# A minibinder against a putative Clostridium transcriptional regulator

A tyrosine sits on a loop of the target, followed by a proline and a leucine. This loop, the neighbouring strands and a helical face make up the binding site on a putative transcriptional regulator from an unclassified Clostridium. The structures and binding outcomes described here all came from computer prediction, not from measurement.

Target sequence, possibly one domain of the protein: MILREEFTCPLELAHDMIKGKWKPIILWRLRLGRTSLAKLEKDIKGITQKMLIQHINELMEYGLVDKVKYEGYPLKVEYFLTPEKGTKMIECLEILQEIGMSYMVEKGQKESIREMWFKL

Starting binder, 72 residues: MSDEENTAISSATIEEFRAIVAEMEAAGEGEEEIDEVRDAILYVMSLQQQGKYEEARRTALGRLAYVRKKRQ

Computed backbone of the complex, before any changes:
Amino acid sequence: MILREEFTCPLELAHDMIKGKWKPIILWRLRLGRTSLAKLEKDIKGITQKMLIQHINELMEYGLVDKVKYEGYPLKVEYFLTPEKGTKMIECLEILQEIGMSYMVEKGQKESIREMWFKL
Amino acid sequence: MSDEENTAISSATIEEFRAIVAEMEAAGEGEEEIDEVRDAILYVMSLQQQGKYEEARRTALGRLAYVRKKRQ
Repeated sequence: MILREEFTCPLELAHDMIKGKWKPIILWRLRLGRTSLAKLEKDIKGITQKMLIQHINELMEYGLVDKVKYEGYPLKVEYFLTPEKGTKMIECLEILQEIGMSYMVEKGQKESIREMWFKL
Repeated sequence: MSDEENTAISSATIEEFRAIVAEMEAAGEGEEEIDEVRDAILYVMSLQQQGKYEEARRTALGRLAYVRKKRQ
């Protein structure tokens, strides 16, 4: 279980679920559909194998991501957003992204936003 | 359960997978086939971080046997 010893409201826990650079990016990529770890590593530039493994396992422990292992050969394991918590978290991230984009437009960085947004 | 079943697989086993990937890349093998080996590495590492050592070991040894036989 990944809980702090102390927190003052559930928002602190929800923030911990997506805190840092990589967890929101992993979740955002999974909105496109289930995929494998090798594909995630390729799609998310700059992520290391250690970081991917750590964060995907944390996201599964939080109940935002789950996996399915297919029978047969070759070995096939796919990761996906859970139907309730994972999907709800993507809705939250969409709103957070809109706020971030609005701020960047106000600061004259519209071109950077379009490049980031279309790459994921 | 035995001590062997309750321990992480060696770093040497993981490095063996990486060496196979490197060989496949150097030989120009298809990206899909290489990704199958990469996925095995990553899945085994994920299992070990979760403490699922027996499943990780069985997955790794089974996959290595398969890959080595196929590449002879």

Binder helix 2 supplied most of the starting contacts, running from the target's K42 past A38 and I53 to N57. Each mutant was made from the running best and compared with it.

## Helix 2 and the target's helical face

R38H, in helix 2, was predicted to weaken binding and was dropped. The arginine had lain near the target's K42, a like charge, whereas histidine packed against target A38 and hydrogen-bonded to E41 and Q49. These apparently favorable contacts did not explain the loss.

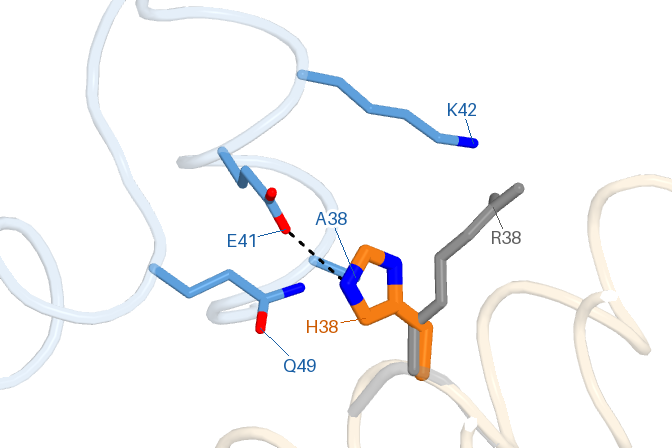
R38H beside target A38, E41, K42 and Q49, with the old side chain in gray, the new one in orange and target residues in blue. Each close-up shows one of several predicted models, with close polar atoms joined by dashes; the description keeps to bonds found in a majority of the models.

S11D+E15Q+Q49D came out ahead in the prediction and became the running best. The helix 1 positions, 11 and 15, had no lasting target contact before or after. In helix 2, aspartate 49 stayed against target I53 but exchanged glutamine's contacts with Q54 for a hydrogen bond to N57, while binder Q50 lost its own bond to N57. A short carboxylate may suit that amide, although no change was tested alone.

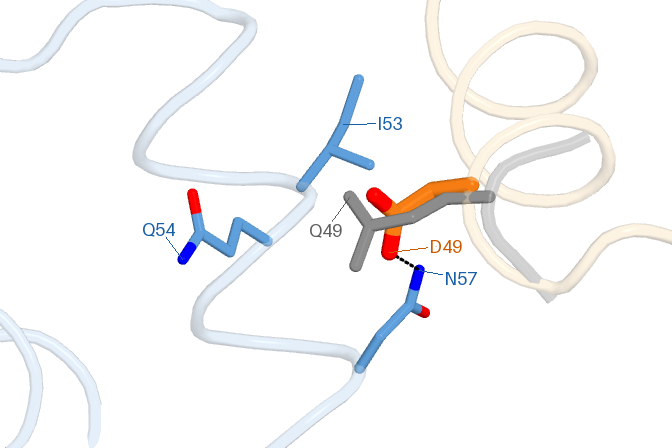
Q49D with target I53, Q54 and N57.

R38A+L42Y+Q50P scored far below the running best and was discarded. The model could not place this mutant reliably. Binder L42 had rested on target L37, A38 and Q49, and Q50 on N57. Tyrosine might have crowded the leucine's site and proline might have distorted helix 2, but the effects could not be separated.

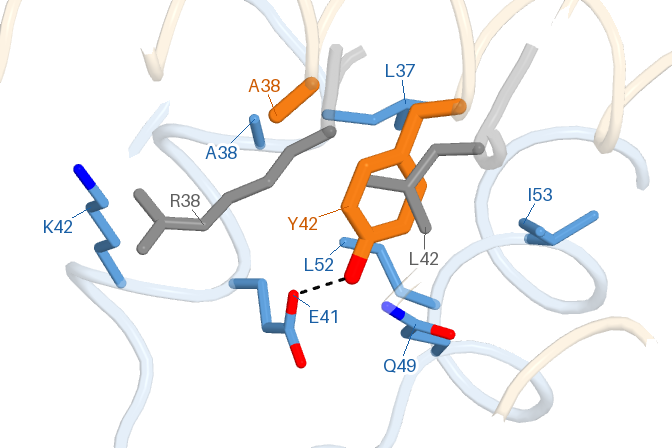
L42Y and R38A near target L37, A38, E41, K42, Q49 and I53.

## The target's loop and the adjoining surface

Y43H, in helix 2, underperformed in silico and was not kept. Tyrosine had covered target L75 and V77, which histidine only grazed, along with L37. Binder Y66 gained contact with target P74, but R63 left Y73. The smaller, more polar ring probably covered this hydrophobic patch less well.

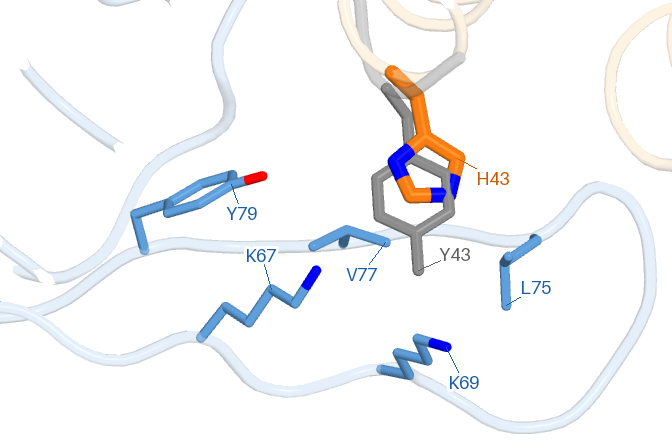
Y43H with target K67, K69, L75, V77 and Y79.

R63K, in helix 3, left predicted binding about the same, so arginine stayed. It had packed against target Y73 and L75, whereas lysine merely brushed P74, and binder D35 also came off target A38. Arginine's contacts with the loop therefore seemed to be worth little.

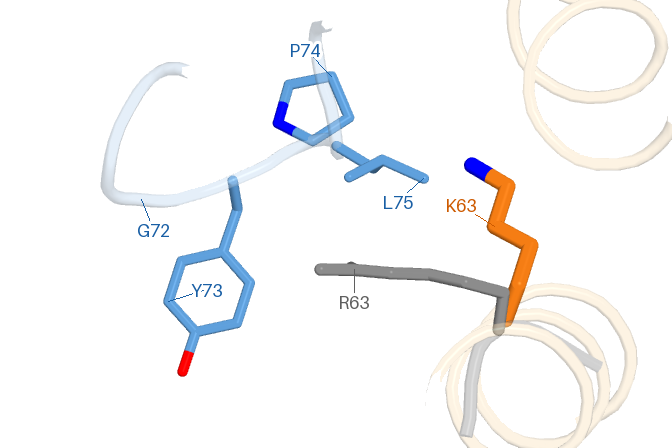
R63K beside target Y73, P74 and L75.

R18A+R38F+D39L was predicted to weaken binding greatly and was rejected. No trustworthy bound arrangement emerged. The changes removed helix 1's hydrogen bond from R18 to target Q49, the charge at position 38, and D39's hydrogen bonds to target S36 and the backbone of L37 and A38. This mutant could not show which loss mattered.

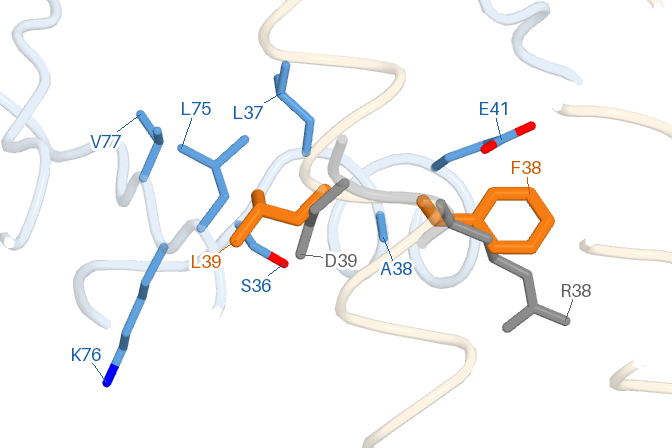
D39L and R38F laid onto the earlier design's pose, near target S36, L37, A38, E41 and L75.

Y43W scored below the running best and was set aside. Tryptophan kept target L75 and V77 and reached K67 and K69 on the strands. Further along helix 2, however, binder S46 and Q50 lost their contacts with target N57, while M45 gained one with Q49. The bulkier ring may have shifted the helix. With histidine also scoring lower, tyrosine looked like the best fit of the three.

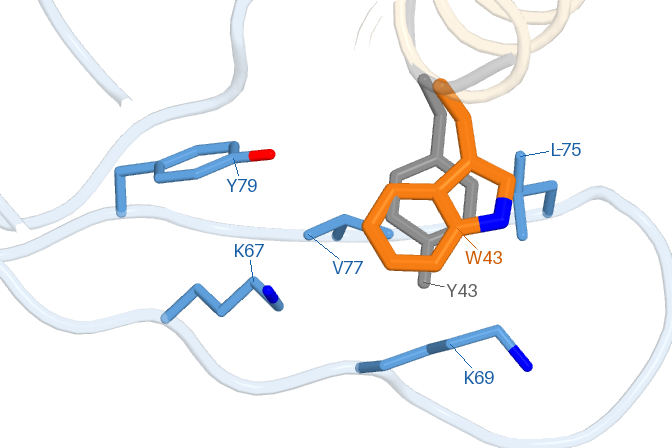
Y43W with target K67, K69, L75, V77 and Y79.

E36A+L42Q+R63S was expected to hurt binding and was not adopted. Alanine 36 touched target P74 as glutamate had, and serine 63 hardly reached Y73 and L75. Glutamine 42 still packed against target L37 and Q49, adding hydrogen bonds to E41 and the A38 backbone. Elsewhere, binder Q50 bonded to N57, Y66 met P74 and D35 left A38. Placing a polar amide on a largely hydrophobic surface was a plausible cost, though not an isolated one.

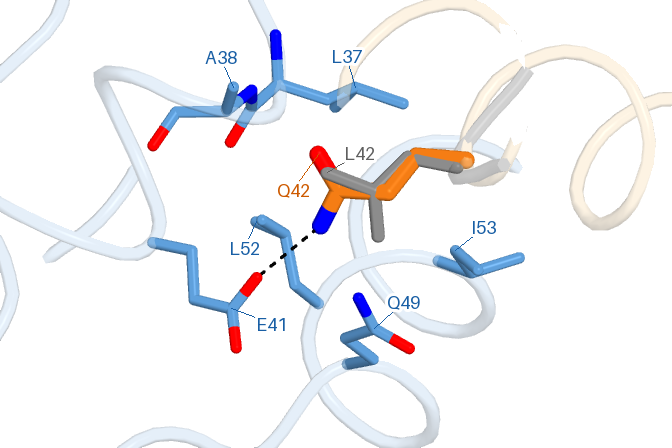
L42Q among target L37, A38, E41, Q49 and I53.

R63H was predicted to strengthen binding and was carried forward. Histidine retained target Y73 and L75, added P74 and hydrogen-bonded to the L75 backbone. Binder T59 and Y66 also settled against the loop, and Y43 gained a hydrogen bond to target K67. A compact ring with a polar nitrogen apparently matched both the loop's side chains and its backbone better than flexible arginine or lysine did.

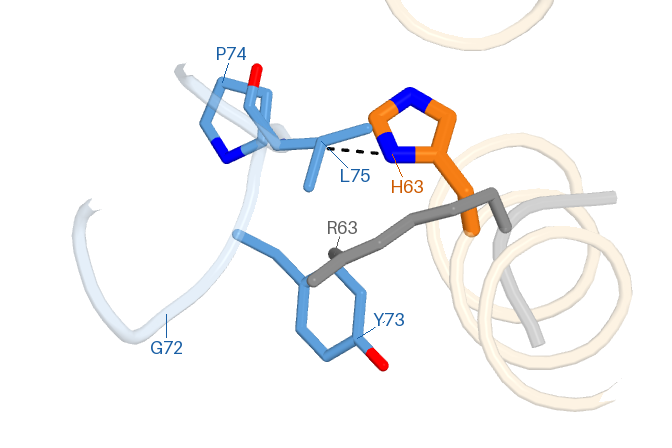
R63H against target Y73, P74 and L75.

## The acidic stretch of helix 2

E31K+D39L+Y66W came out behind in the prediction, leaving the running best unchanged. Lysine 31 turned a salt bridge with target K42 into a pairing of like charges. Leucine 39 gave up aspartate's hydrogen bonds and packed against target L75, while tryptophan 66, in helix 3, touched Y73 and P74 as tyrosine had. A new salt bridge between binder R38 and target E41 evidently did not compensate.

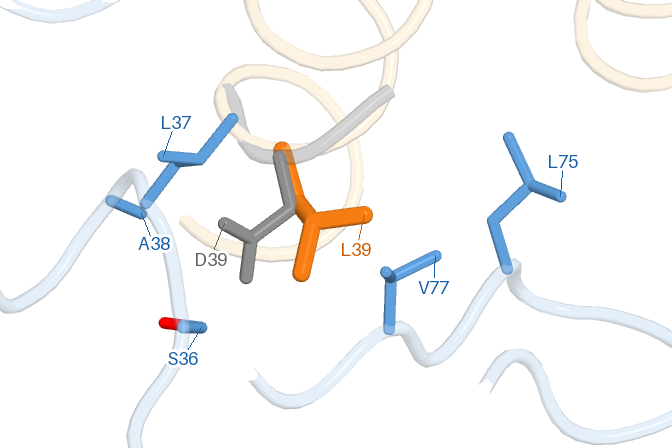
D39L from the triple mutant, with target S36, L37, A38, L75 and V77.

D39L alone scored level with the running best and was not retained. Leucine again traded the bonds to target S36, L37 and A38 for packing against L75. Polar bonds must repay the cost of shedding water, so the exchange may have been roughly even. The losses in both triple mutants containing D39L thus probably involved their other changes.

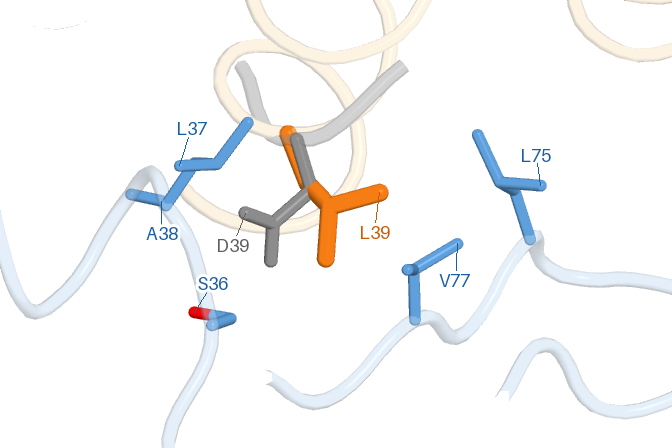
D39L alone, with target S36, L37, A38, L75 and V77.

D35I made no appreciable difference in silico, and aspartate remained. Isoleucine lost the salt bridge to target K42 and the contact with A38, leaning on target K39 instead. Binder R38 also ceased to lie near K42. New packing and reduced repulsion may have offset the missing salt bridge.

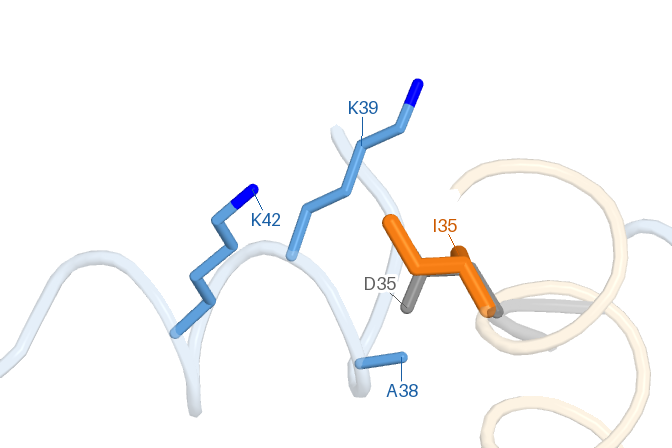
D35I with target A38, K39 and K42.

## The end of helix 3 and the flanks of helix 2

K70A, in helix 3, outperformed the running best in silico and replaced it. Neither residue made steady contact with the target, although binder M45 now packed against target Q49. Alanine favors helices, and removing a positive charge might help against a lysine-rich site, but the contacts offered no direct explanation.

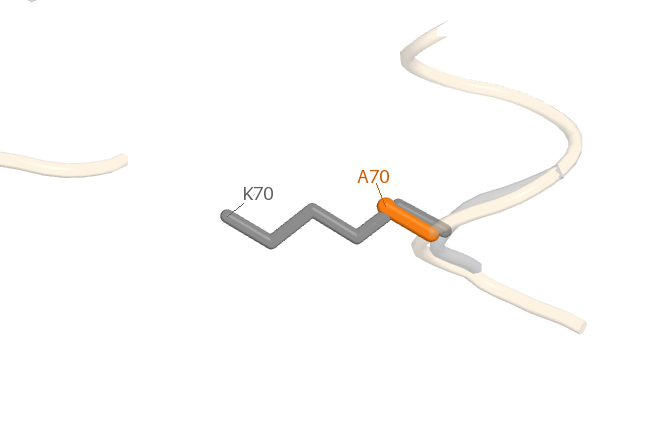
K70A, with no target residue close enough to be drawn.

D49E was expected to hurt binding and was dropped. Glutamate still touched target I53 but lost the hydrogen bond to N57. Binder S46 left I53, and M45 moved from target Q49 to I53. Since the charge was unchanged, the extra methylene probably put the carboxylate out of register with N57.

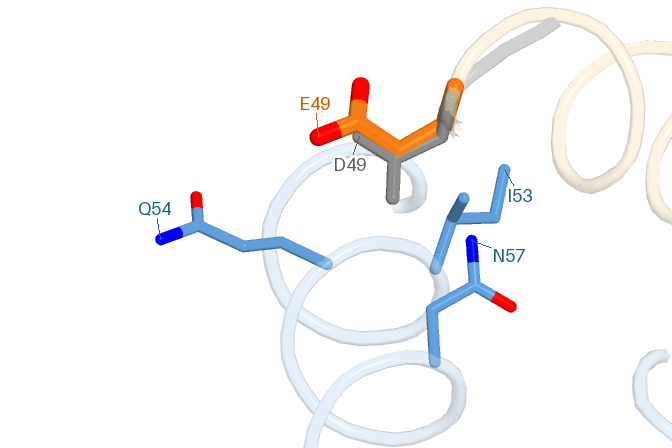
D49E with target I53, Q54 and N57.

D35N scored below the running best and was discarded. Asparagine kept target A38 but lost the K42 salt bridge, and binder M45 again shifted from Q49 to I53. Isoleucine had lost the same bridge without penalty, so asparagine may simply have lacked isoleucine's compensating packing.

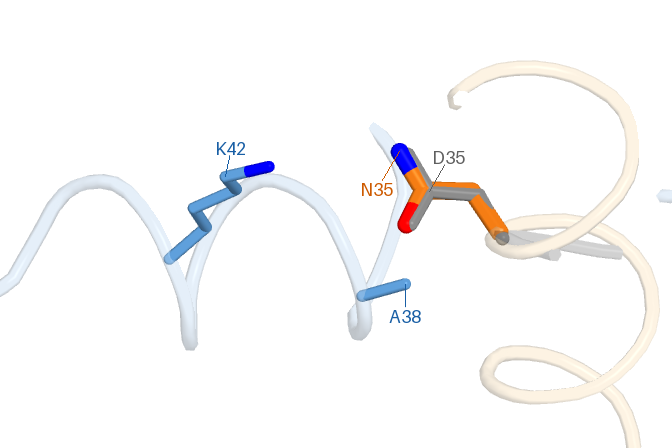
D35N with target A38 and K42.

R38K underperformed in silico and was not kept. Lysine was no longer close to target K42 and only skimmed A38, while binder M45 lost target Q49. As with histidine, removing the apparent repulsion brought no predicted benefit, and arginine's advantage remained unexplained.

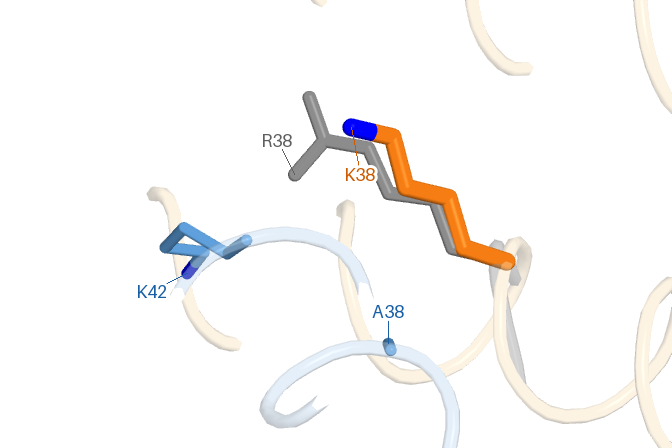
R38K with target A38 and K42.

With Q50T, binding was predicted to weaken, so glutamine stayed. By this stage it was again hydrogen-bonded to target N57, which threonine could only pack against. Binder S46 left target I53, and M45 moved there from Q49. The shorter, branched side chain probably lacked the reach for that bond and suited the helix less well.

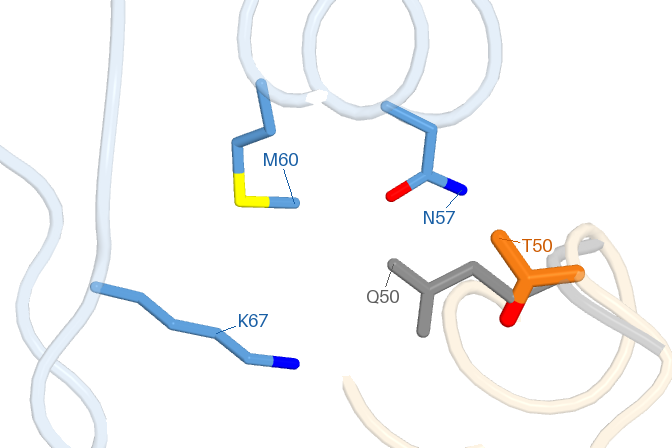
Q50T with target N57, M60 and K67.

## The interface as a whole

The best design carried S11D+E15Q+Q49D+R63H+K70A. It scored far above the starting binder, and its interface was predicted with confidence.

Final sequence: MSDEENTAISDATIQEFRAIVAEMEAAGEGEEEIDEVRDAILYVMSLQDQGKYEEARRTALGHLAYVRKARQ

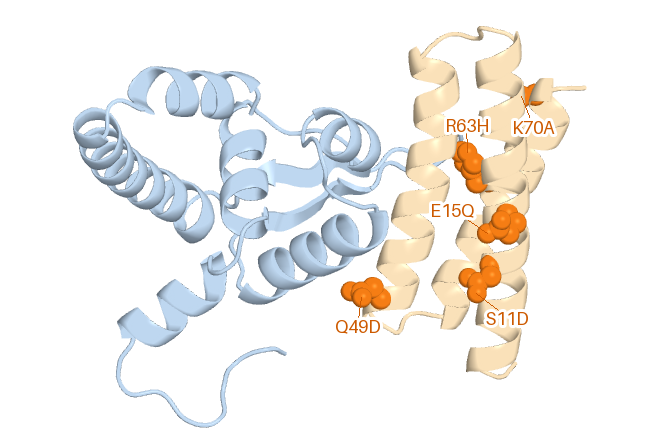
The final complex, with the target in pale blue, the binder in pale orange and the side chains that differ from the start as orange spheres.

The predictions favored a binder whose helix 2 spanned the site while helix 3 rested against the target's loop. At the center, binder L42 lay on target L37, A38 and I53, and position 43 preferred tyrosine over L75 and V77. Position 63 did best with histidine, flanked by T59 and Y66, against target Y73, P74 and L75. Target N57 was best served by hydrogen bonds from a small serine at 46, a short aspartate at 49 and a longer glutamine at 50.

Near target K42, the predictions supported keeping binder E31 and D35 acidic and retaining R38, although isoleucine was tolerated at 35 and leucine at 39. Away from the contacts, alanine was preferred to lysine at 70. The changes to avoid were histidine or tryptophan at 43, histidine or lysine at 38, asparagine at 35, glutamate at 49 and threonine at 50. Lysine at 31, glutamine or tyrosine at 42 and proline at 50 were also suspect, but had been tried only in combination.